Designing a minibinder against CcbP

The target was CcbP, a calcium binding protein from Anabaena.

Target sequence: MPRRVREDPAREDRILFEIVVDAYNETERAMSWYYYLQDKLKLPFTAKCRLPRAASPTTTHLEVVVLAMAPEDECMSEVHVIAKAGRSKLTVPLEQLECLSEDSESRQAVSDWHYWRARGYMY

Starting design, a 92-residue minibinder: MKEGLSPEERIFEKRLKQSLGAFVRKAKKRLKFLKRGIAFPEGSYDRLEKRGKEHEKNRDIFSEEEQKKLEKGLELREKAVKKAREMRKANQ

This is the structural model for those sequences.
């Protein structure tokens, strides 16, 4: 099942009329999400990175610091960010990150992205 | 008075306010790409101009803070449209 969550009218309204408004093709929607997130996320922020399924049936998380949006051309299929884990920098799908920012707008923006992905929407 | 109770009017005002951020972000991004020599399709600039005119016509609906954001977006849009026209002339 590609979709796991029920429609949330408030998120649908925000996505349609604040995020992807006036976007008429896949590229424009991808760019709309990219710049909306770039605008809303207060960087840097701490996040938990969900480890791959192969690790355990119970989820395990690696704490990372999200430093920046990945470049636009790396976000045309899904949003990626540049995160620091220890001394390493990684490009990580935002879908894999639980935002731990104290900034409510940042938390909402990440949550809206998760909702988009969980609904199985295509750009 | 403030008897603008029409459901249609309330939705229009909500949609207008919701779209302001997207308008500003698009204006900024179009200009950034144009400065790098990368143009969006021409219809993209037409839609940006149409949205800006709608916002400008209805500026009284916006709060003072929102009006400042709108003014920034209109400035960016104008620069982007002007630069896009200059690039098209260079292709003649």
């Amino acid at each position: 099942m590609p979709r796991r969550v029920r429609e949330d009218p408030a998120r649908e309204d925000r996505i349609l009329f604040e995020i992807v408004v006036d976007a008429y093709n896949e590229t424009e929607r991808a760019m709309s999400w990219y710049y909306y997130l770039q605008d809303k996320l207060k960087l840097p922020f701490t996040a938990k990175c969900r480890l791959p399924r192969a690790a355990s049936p119970t989820t395990t998380h690696l704490e990372v610091v999200v430093l920046a949006m990945a470049p636009e051309d790396e976000c045309m299929s899904e949003v990626h960010v540049i995160a620091k884990a220890g001394r390493s920098k990684l490009t990580v799908p935002l879908e894999q990150l639980e935002c731990l920012s104290e900034d409510s707008e940042s938390r909402q923006a990440v949550s809206d992205w998760h909702y988009w992905r969980a609904r199985g929407y295509m750009y | 008075m403030k008897e603008g109770l029409s459901p249609e009017e309330r939705i229009f005002e909500k949609r207008l306010k919701q779209s302001l951020g997207a308008f500003v972000r698009k204006a900024k991004k179009r200009l950034k790409f144009l400065k790098r020599g990368i143009a969006f399709p021409e219809g993209s600039y037409d839609r940006l101009e149409k949205r800006g005119k709608e916002h400008e016509k209805n500026r009284d609906i916006f709060s003072e803070e929102e009006q400042k954001k709108l003014e920034k977006g209109l400035e960016l849009r104008e620069k982007a449209v002007k630069k896009a026209r200059e690039m098209r002339k260079a292709n003649q």

Every structure and outcome described here came from computed predictions, and no affinity was measured.

The first candidate combined K26R and F40M, and predicted affinity rose over the starting design. In the binder's first helix, K26 had hydrogen bonded to the backbone of target V21 and D22. Arginine kept the bond to V21, lay against D22 and reached target S32. Meanwhile, loop position 40 gave up most of its contact with target M31. Arginine's broader hydrogen bonding may explain the gain, though the changes were not separated. This candidate became the reference.

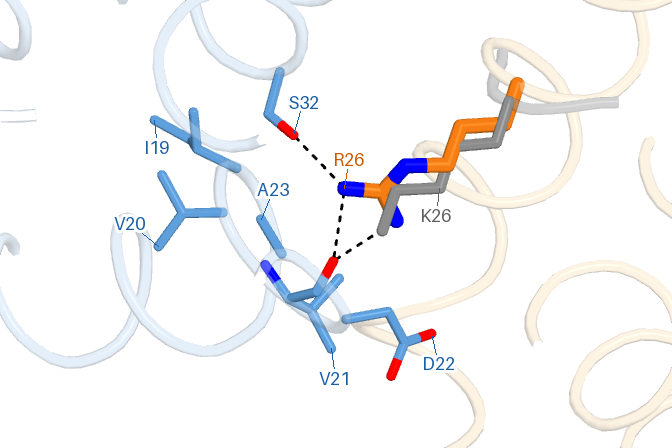
K26R near target V21, D22 and S32, with the old side chain in gray, the new one in orange and target residues in blue. Here and below, any dashes link polar atoms that lie close in one sampled model; some don't hold up in repeat predictions, and the text doesn't count them.

Next came R25K with R26Y, a large predicted loss. In the first helix, R25 had formed a salt bridge with target D39, hydrogen bonded to the backbone of E18 and rested against Y35 and Y36. The candidate could not be placed confidently on the target, so its contacts and the share of each change remained unknown.

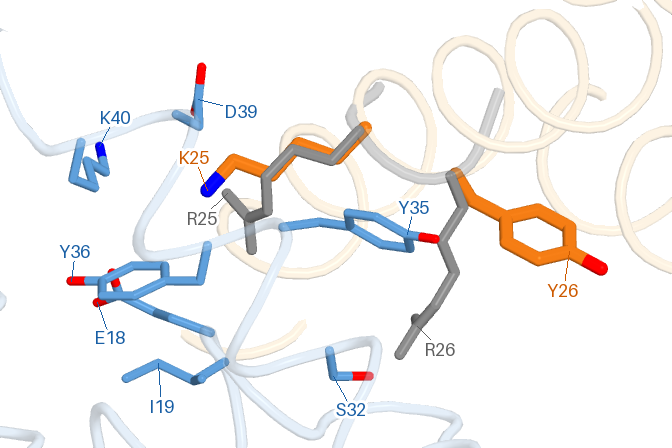
R25K and R26Y, laid onto the earlier design's pose, near target E18, S32, Y35, Y36 and D39.

Pairing R25K with M40V was also predicted to be strongly deleterious, again with no reliable binding arrangement. Since M40 had only grazed target M31, suspicion fell on the lysine, which keeps arginine's charge but lacks its flat guanidinium group. An effect of valine on the loop could not be excluded.

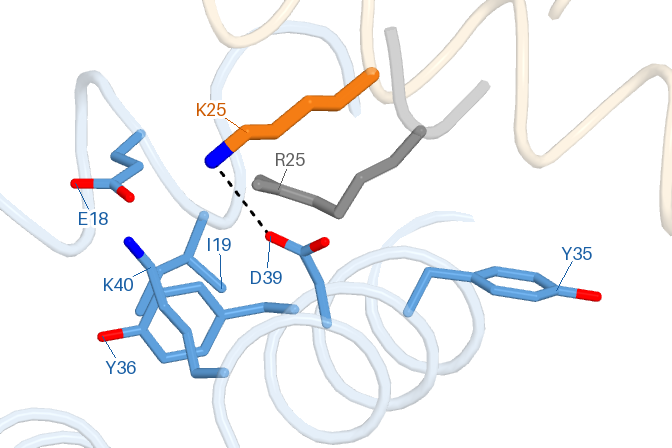
R25K near target E18, Y35, Y36 and D39.

With R25F and R47A, predicted affinity fell sharply. No trustworthy complex emerged. Phenylalanine could not supply the salt bridge to target D39, and alanine removed a second-helix arginine that had touched target Y24 and paired with E28. Either loss might have mattered.

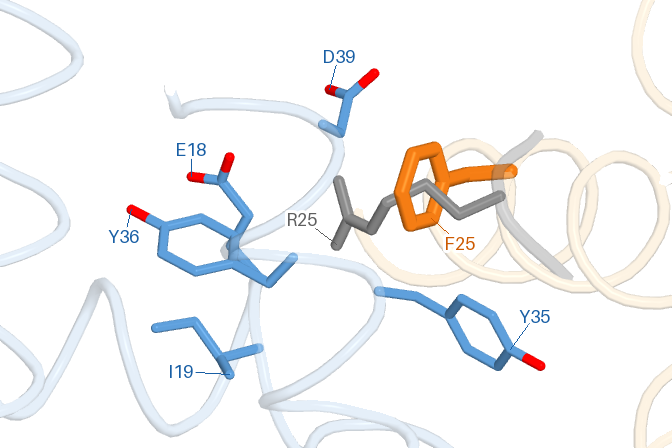
R25F near target E18, Y35, Y36 and D39.

R51A alone was predicted to destabilize the complex. This second-helix position lost its salt bridge to target D22, and the binder shifted. Binder R26 picked up D22, but K14 and Q18 lost their hold on target D13. One charge pair thus seemed to help position the whole binder.

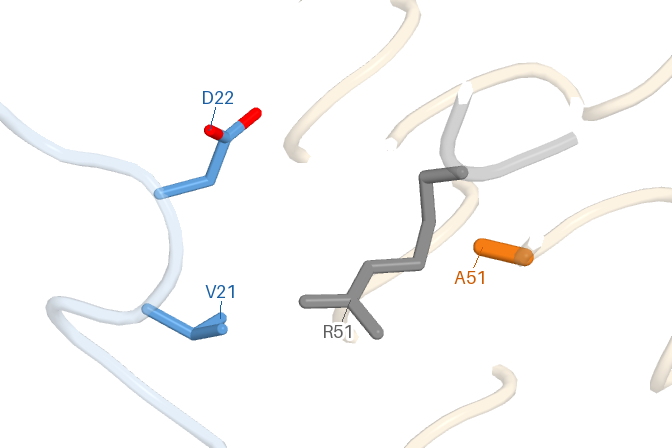
R51A near target V21 and D22.

K29F brought a predicted gain. Lysine at this first-helix position had leaned on target Y35, whereas phenylalanine contacted both Y35 and M31. An aromatic ring probably suited that nonpolar patch better than a charged chain. Binder R26 lost its bond to target S32, but R26, R30 and K32 gained salt bridges to target D22, E28 and E72, respectively. The candidate became the reference.

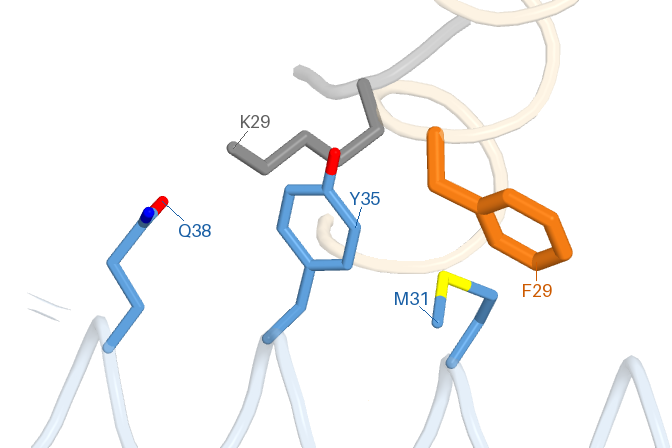
K29F near target M31, Y35 and Q38.

A39D together with G43P was predicted to be beneficial. Loop position 39 had no lasting target contact before or after. At the start of the second helix, however, proline settled against target Y24, which glycine had not engaged, and binder P41 joined it. Binder S44 gained a hydrogen bond to target E28, while R26 switched its salt bridge from D22 to E28, replacing R47 there. Proline fits well against aromatic rings and can stiffen a helix start, although A39D may also have contributed. Both changes entered the reference.

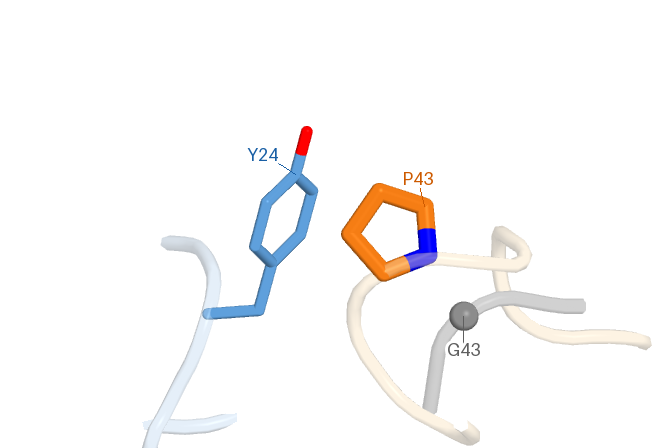
G43P near target Y24.

Predicted affinity fell with K32F and F33M, both in the first helix. F32 still touched target E72 but could not reproduce lysine's salt bridge. F33 had lain against target M31 and M76, whereas methionine only brushed T27. The candidate gave up a charge pair and a hydrophobic fit together, and either could explain the result.

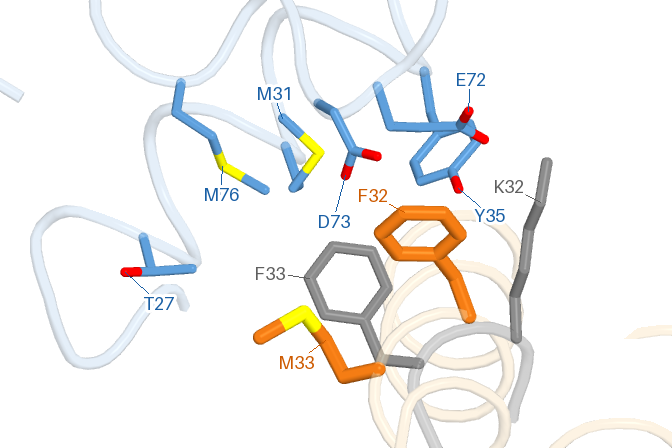
K32F and F33M near target T27, M31, E72 and M76.

E71A was predicted to be neutral. This third-helix position made no consistent contact with the target as either residue, and the change was not kept.

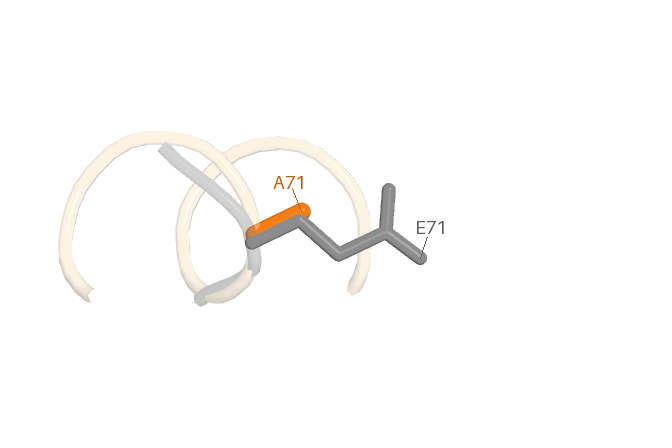
E71A, with no target residue close enough to be drawn.

F12E with Q67K likewise left predicted affinity about the same. These positions, in the first and third helices, stayed out of the interface, which probably explains why new charges were tolerated. The reference stood.

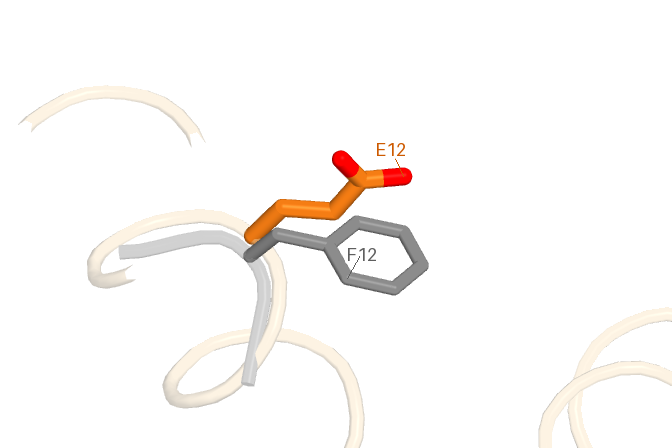
F12E, with no target residue close enough to be drawn.

R15D and Q18F were predicted to destabilize the complex severely. In the first helix, R15 had formed a salt bridge with target D13 and Q18 had hydrogen bonded to it, while both touched F17. Aspartate reversed the charge and scarcely reached F17. Phenylalanine kept F17 but lost D13 and E18. Farther away, binder P41 and P43 left target Y24. Nonpolar contact apparently could not replace the polar links to D13.

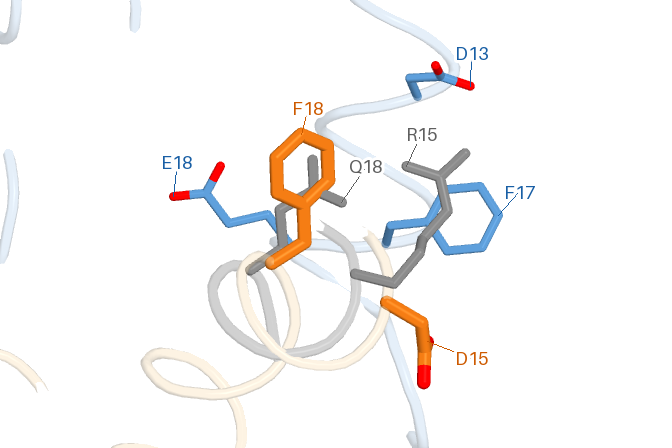
Q18F and R15D near target D13, F17 and E18.

Q18G with P41T produced a large predicted loss. Glycine lost the hydrogen bond to target D13 and most of the contact with F17 and E18, while threonine in the loop no longer engaged Y24. The binder moved, breaking the salt bridges from its R15 to target D13 and from its R26 to target E28. Glycine may also have loosened the helix.

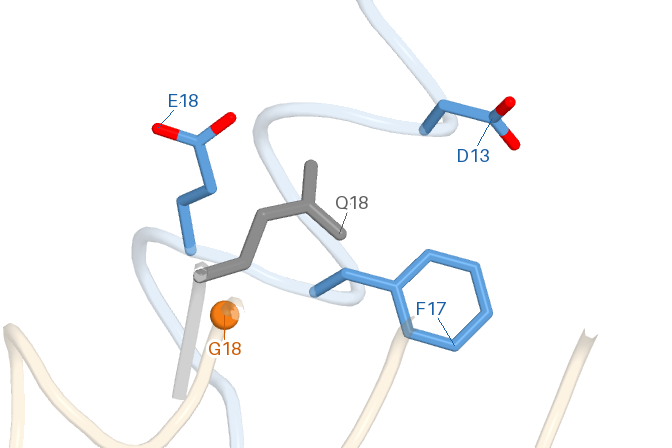
Q18G near target D13, F17 and E18.

On its own, R51Q was predicted to be deleterious. Glutamine still touched target D22 and hydrogen bonded to it, but the salt bridge was gone, and binder R47 and P41 lost contacts along target D22 to Y24. Taken with R51A, this suggested that the positive charge mattered at position 51.

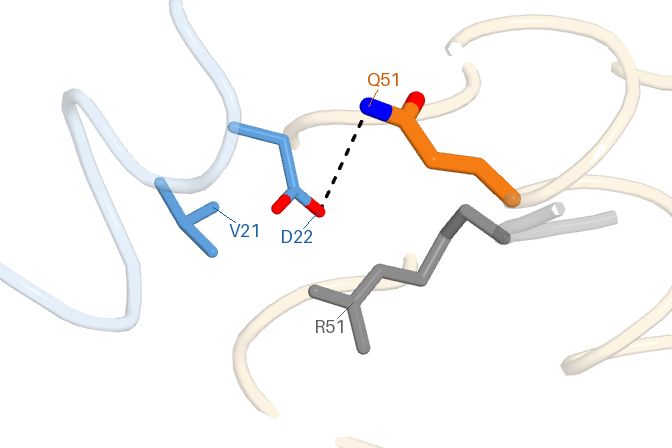
R51Q near target V21 and D22.

For R25Q with R47E, predicted affinity dropped steeply. The model found no dependable placement. Glutamine removed the charge that had paired with target D39. Glutamate replaced an arginine that by now lay against target D22 and Y24 and bonded to the backbone of A23. Both changes plausibly worked against this acidic surface.

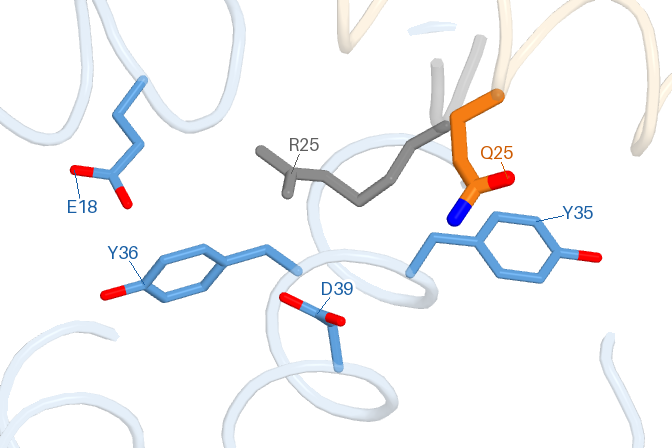
R25Q near target E18, Y35, Y36 and D39.

E3K made no appreciable difference to predicted affinity. Neither residue in the binder's N-terminal loop held on to the target, although binder R26 regained a salt bridge to target D22. Extra positive charge away from the interface seemed to offer little, and it was not kept.

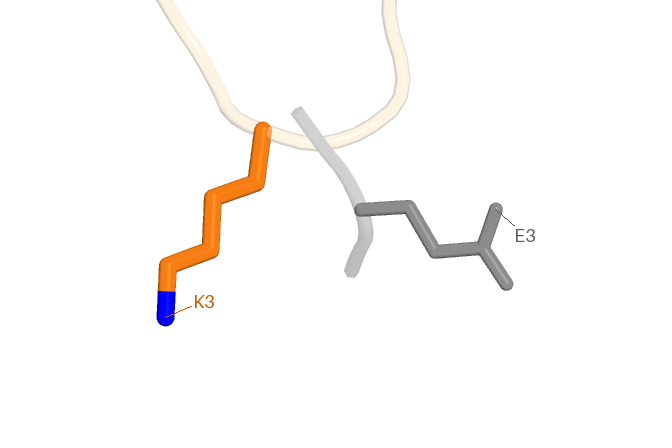
E3K, with no target residue close enough to be drawn.

The candidate carrying R25E and K28G showed a predicted loss. Glutamate kept contact with target Y35 but gave up E18 and Y36, and it put a negative charge beside target D39. Its first-helix neighbor K28 had only skimmed target Q38, and glycine made no lasting contact. Repulsion was a likely cause, though the contacts did not explain why this reversal cost less than earlier pairs involving position 25.

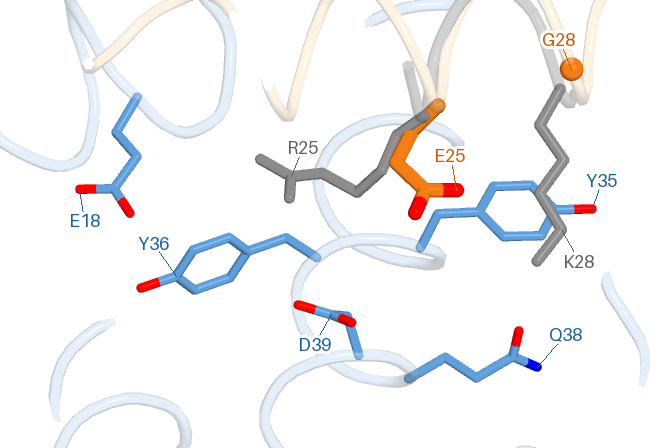
R25E and K28G near target E18, Y35, Q38 and D39.

Combining Q18G with S44K was predicted to be highly deleterious. Glycine again lost target D13, and lysine at position 44 failed to replace serine's hydrogen bond to target E28, despite its complementary charge. The binder shifted and shed the same salt bridges as with Q18G and P41T. That repetition pointed toward Q18, although it was never changed alone.

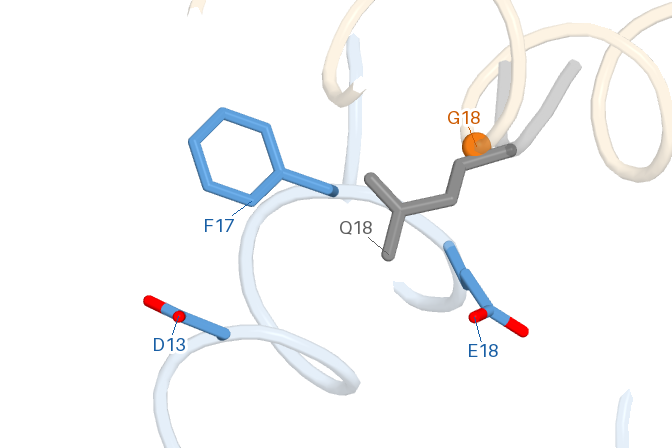
Q18G near target D13, F17 and E18.

R25K with F33Y lowered predicted affinity. This time lysine held the salt bridge to target D39 and the contacts with Y35 and Y36, but missed the backbone of E18. Tyrosine kept target M31 and lost M76, perhaps because its hydroxyl suited the methionines poorly. Lysine could therefore do part of arginine's job, at least in this improved reference.

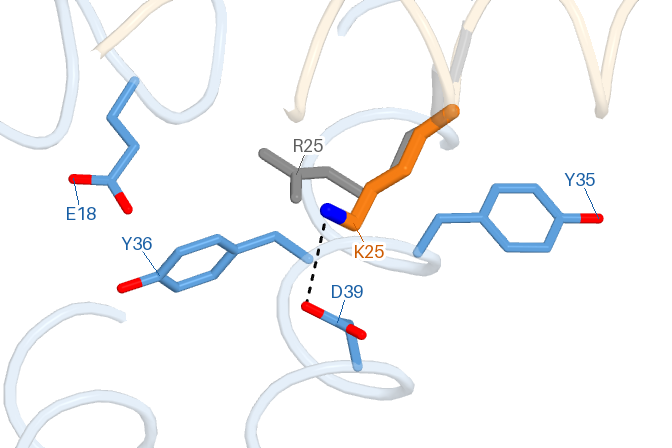
R25K near target E18, Y35, Y36 and D39.

R47E with R51Q was predicted to destabilize the complex. E47 touched target Y24 and hydrogen bonded to it, but lost the backbone of A23 and brought a like charge near D22. Q51 again offered D22 a hydrogen bond in place of a salt bridge. Since R51Q alone had been a predicted loss, the added cost of R47E was unclear.

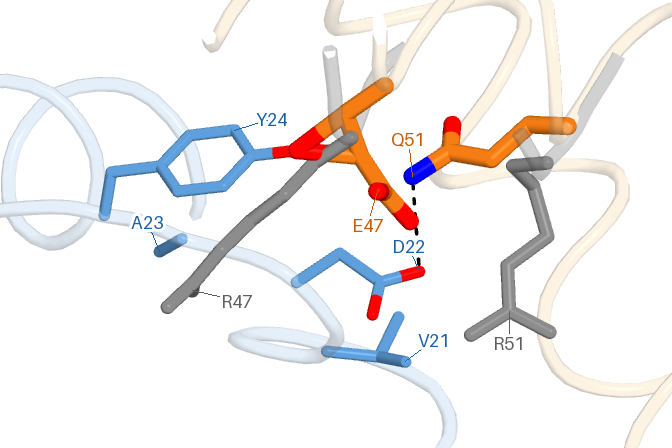
R47E and R51Q near target D22, A23 and Y24.

The best design overall was the reference carrying K26R, K29F, A39D, F40M and G43P. It showed a large predicted gain over the start, with a confidently modelled interface.

Final sequence: MKEGLSPEERIFEKRLKQSLGAFVRRAKFRLKFLKRGIDMPEPSYDRLEKRGKEHEKNRDIFSEEEQKKLEKGLELREKAVKKAREMRKANQ

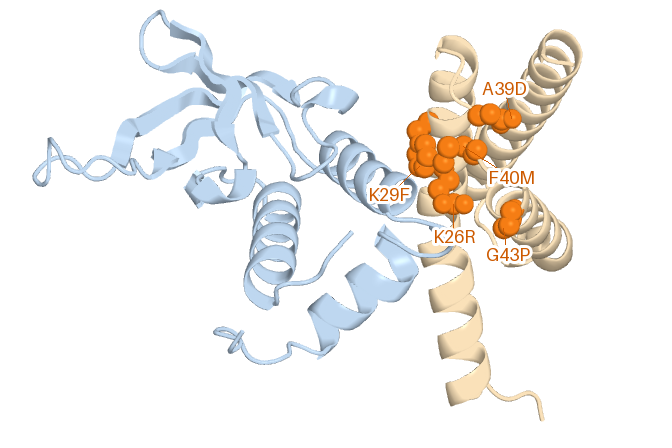
The whole final complex, with the target in pale blue, the binder in pale orange and side chains that differ from the start as orange spheres.

For this target, the predictions favored positive side chains placed directly against its acidic residues. The clearest case was binder R51 at target D22. Paired changes also supported R25, which spanned target E18, Y35, Y36 and D39, and R15 with the polar Q18 at target D13 and F17. Binder R26 and S44 engaged target E28, R47 lay along D22 to Y24, and K32 met E72. Binder K14, R30 and R36 added salt bridges to target D13, E28 and D73 but were never varied.

Among those charges, the predictions favored nonpolar rings: binder F29 against target M31 and Y35, F33 against M31 and M76, and prolines at 41 and 43 against Y24. They disfavored candidates that replaced the interface arginines, set acidic residues opposite target D13, D22 or D39, or stripped the side chain from binder position 18, and they offered no reward for the charge changes tried at positions 3, 12, 67 and 71, away from the target.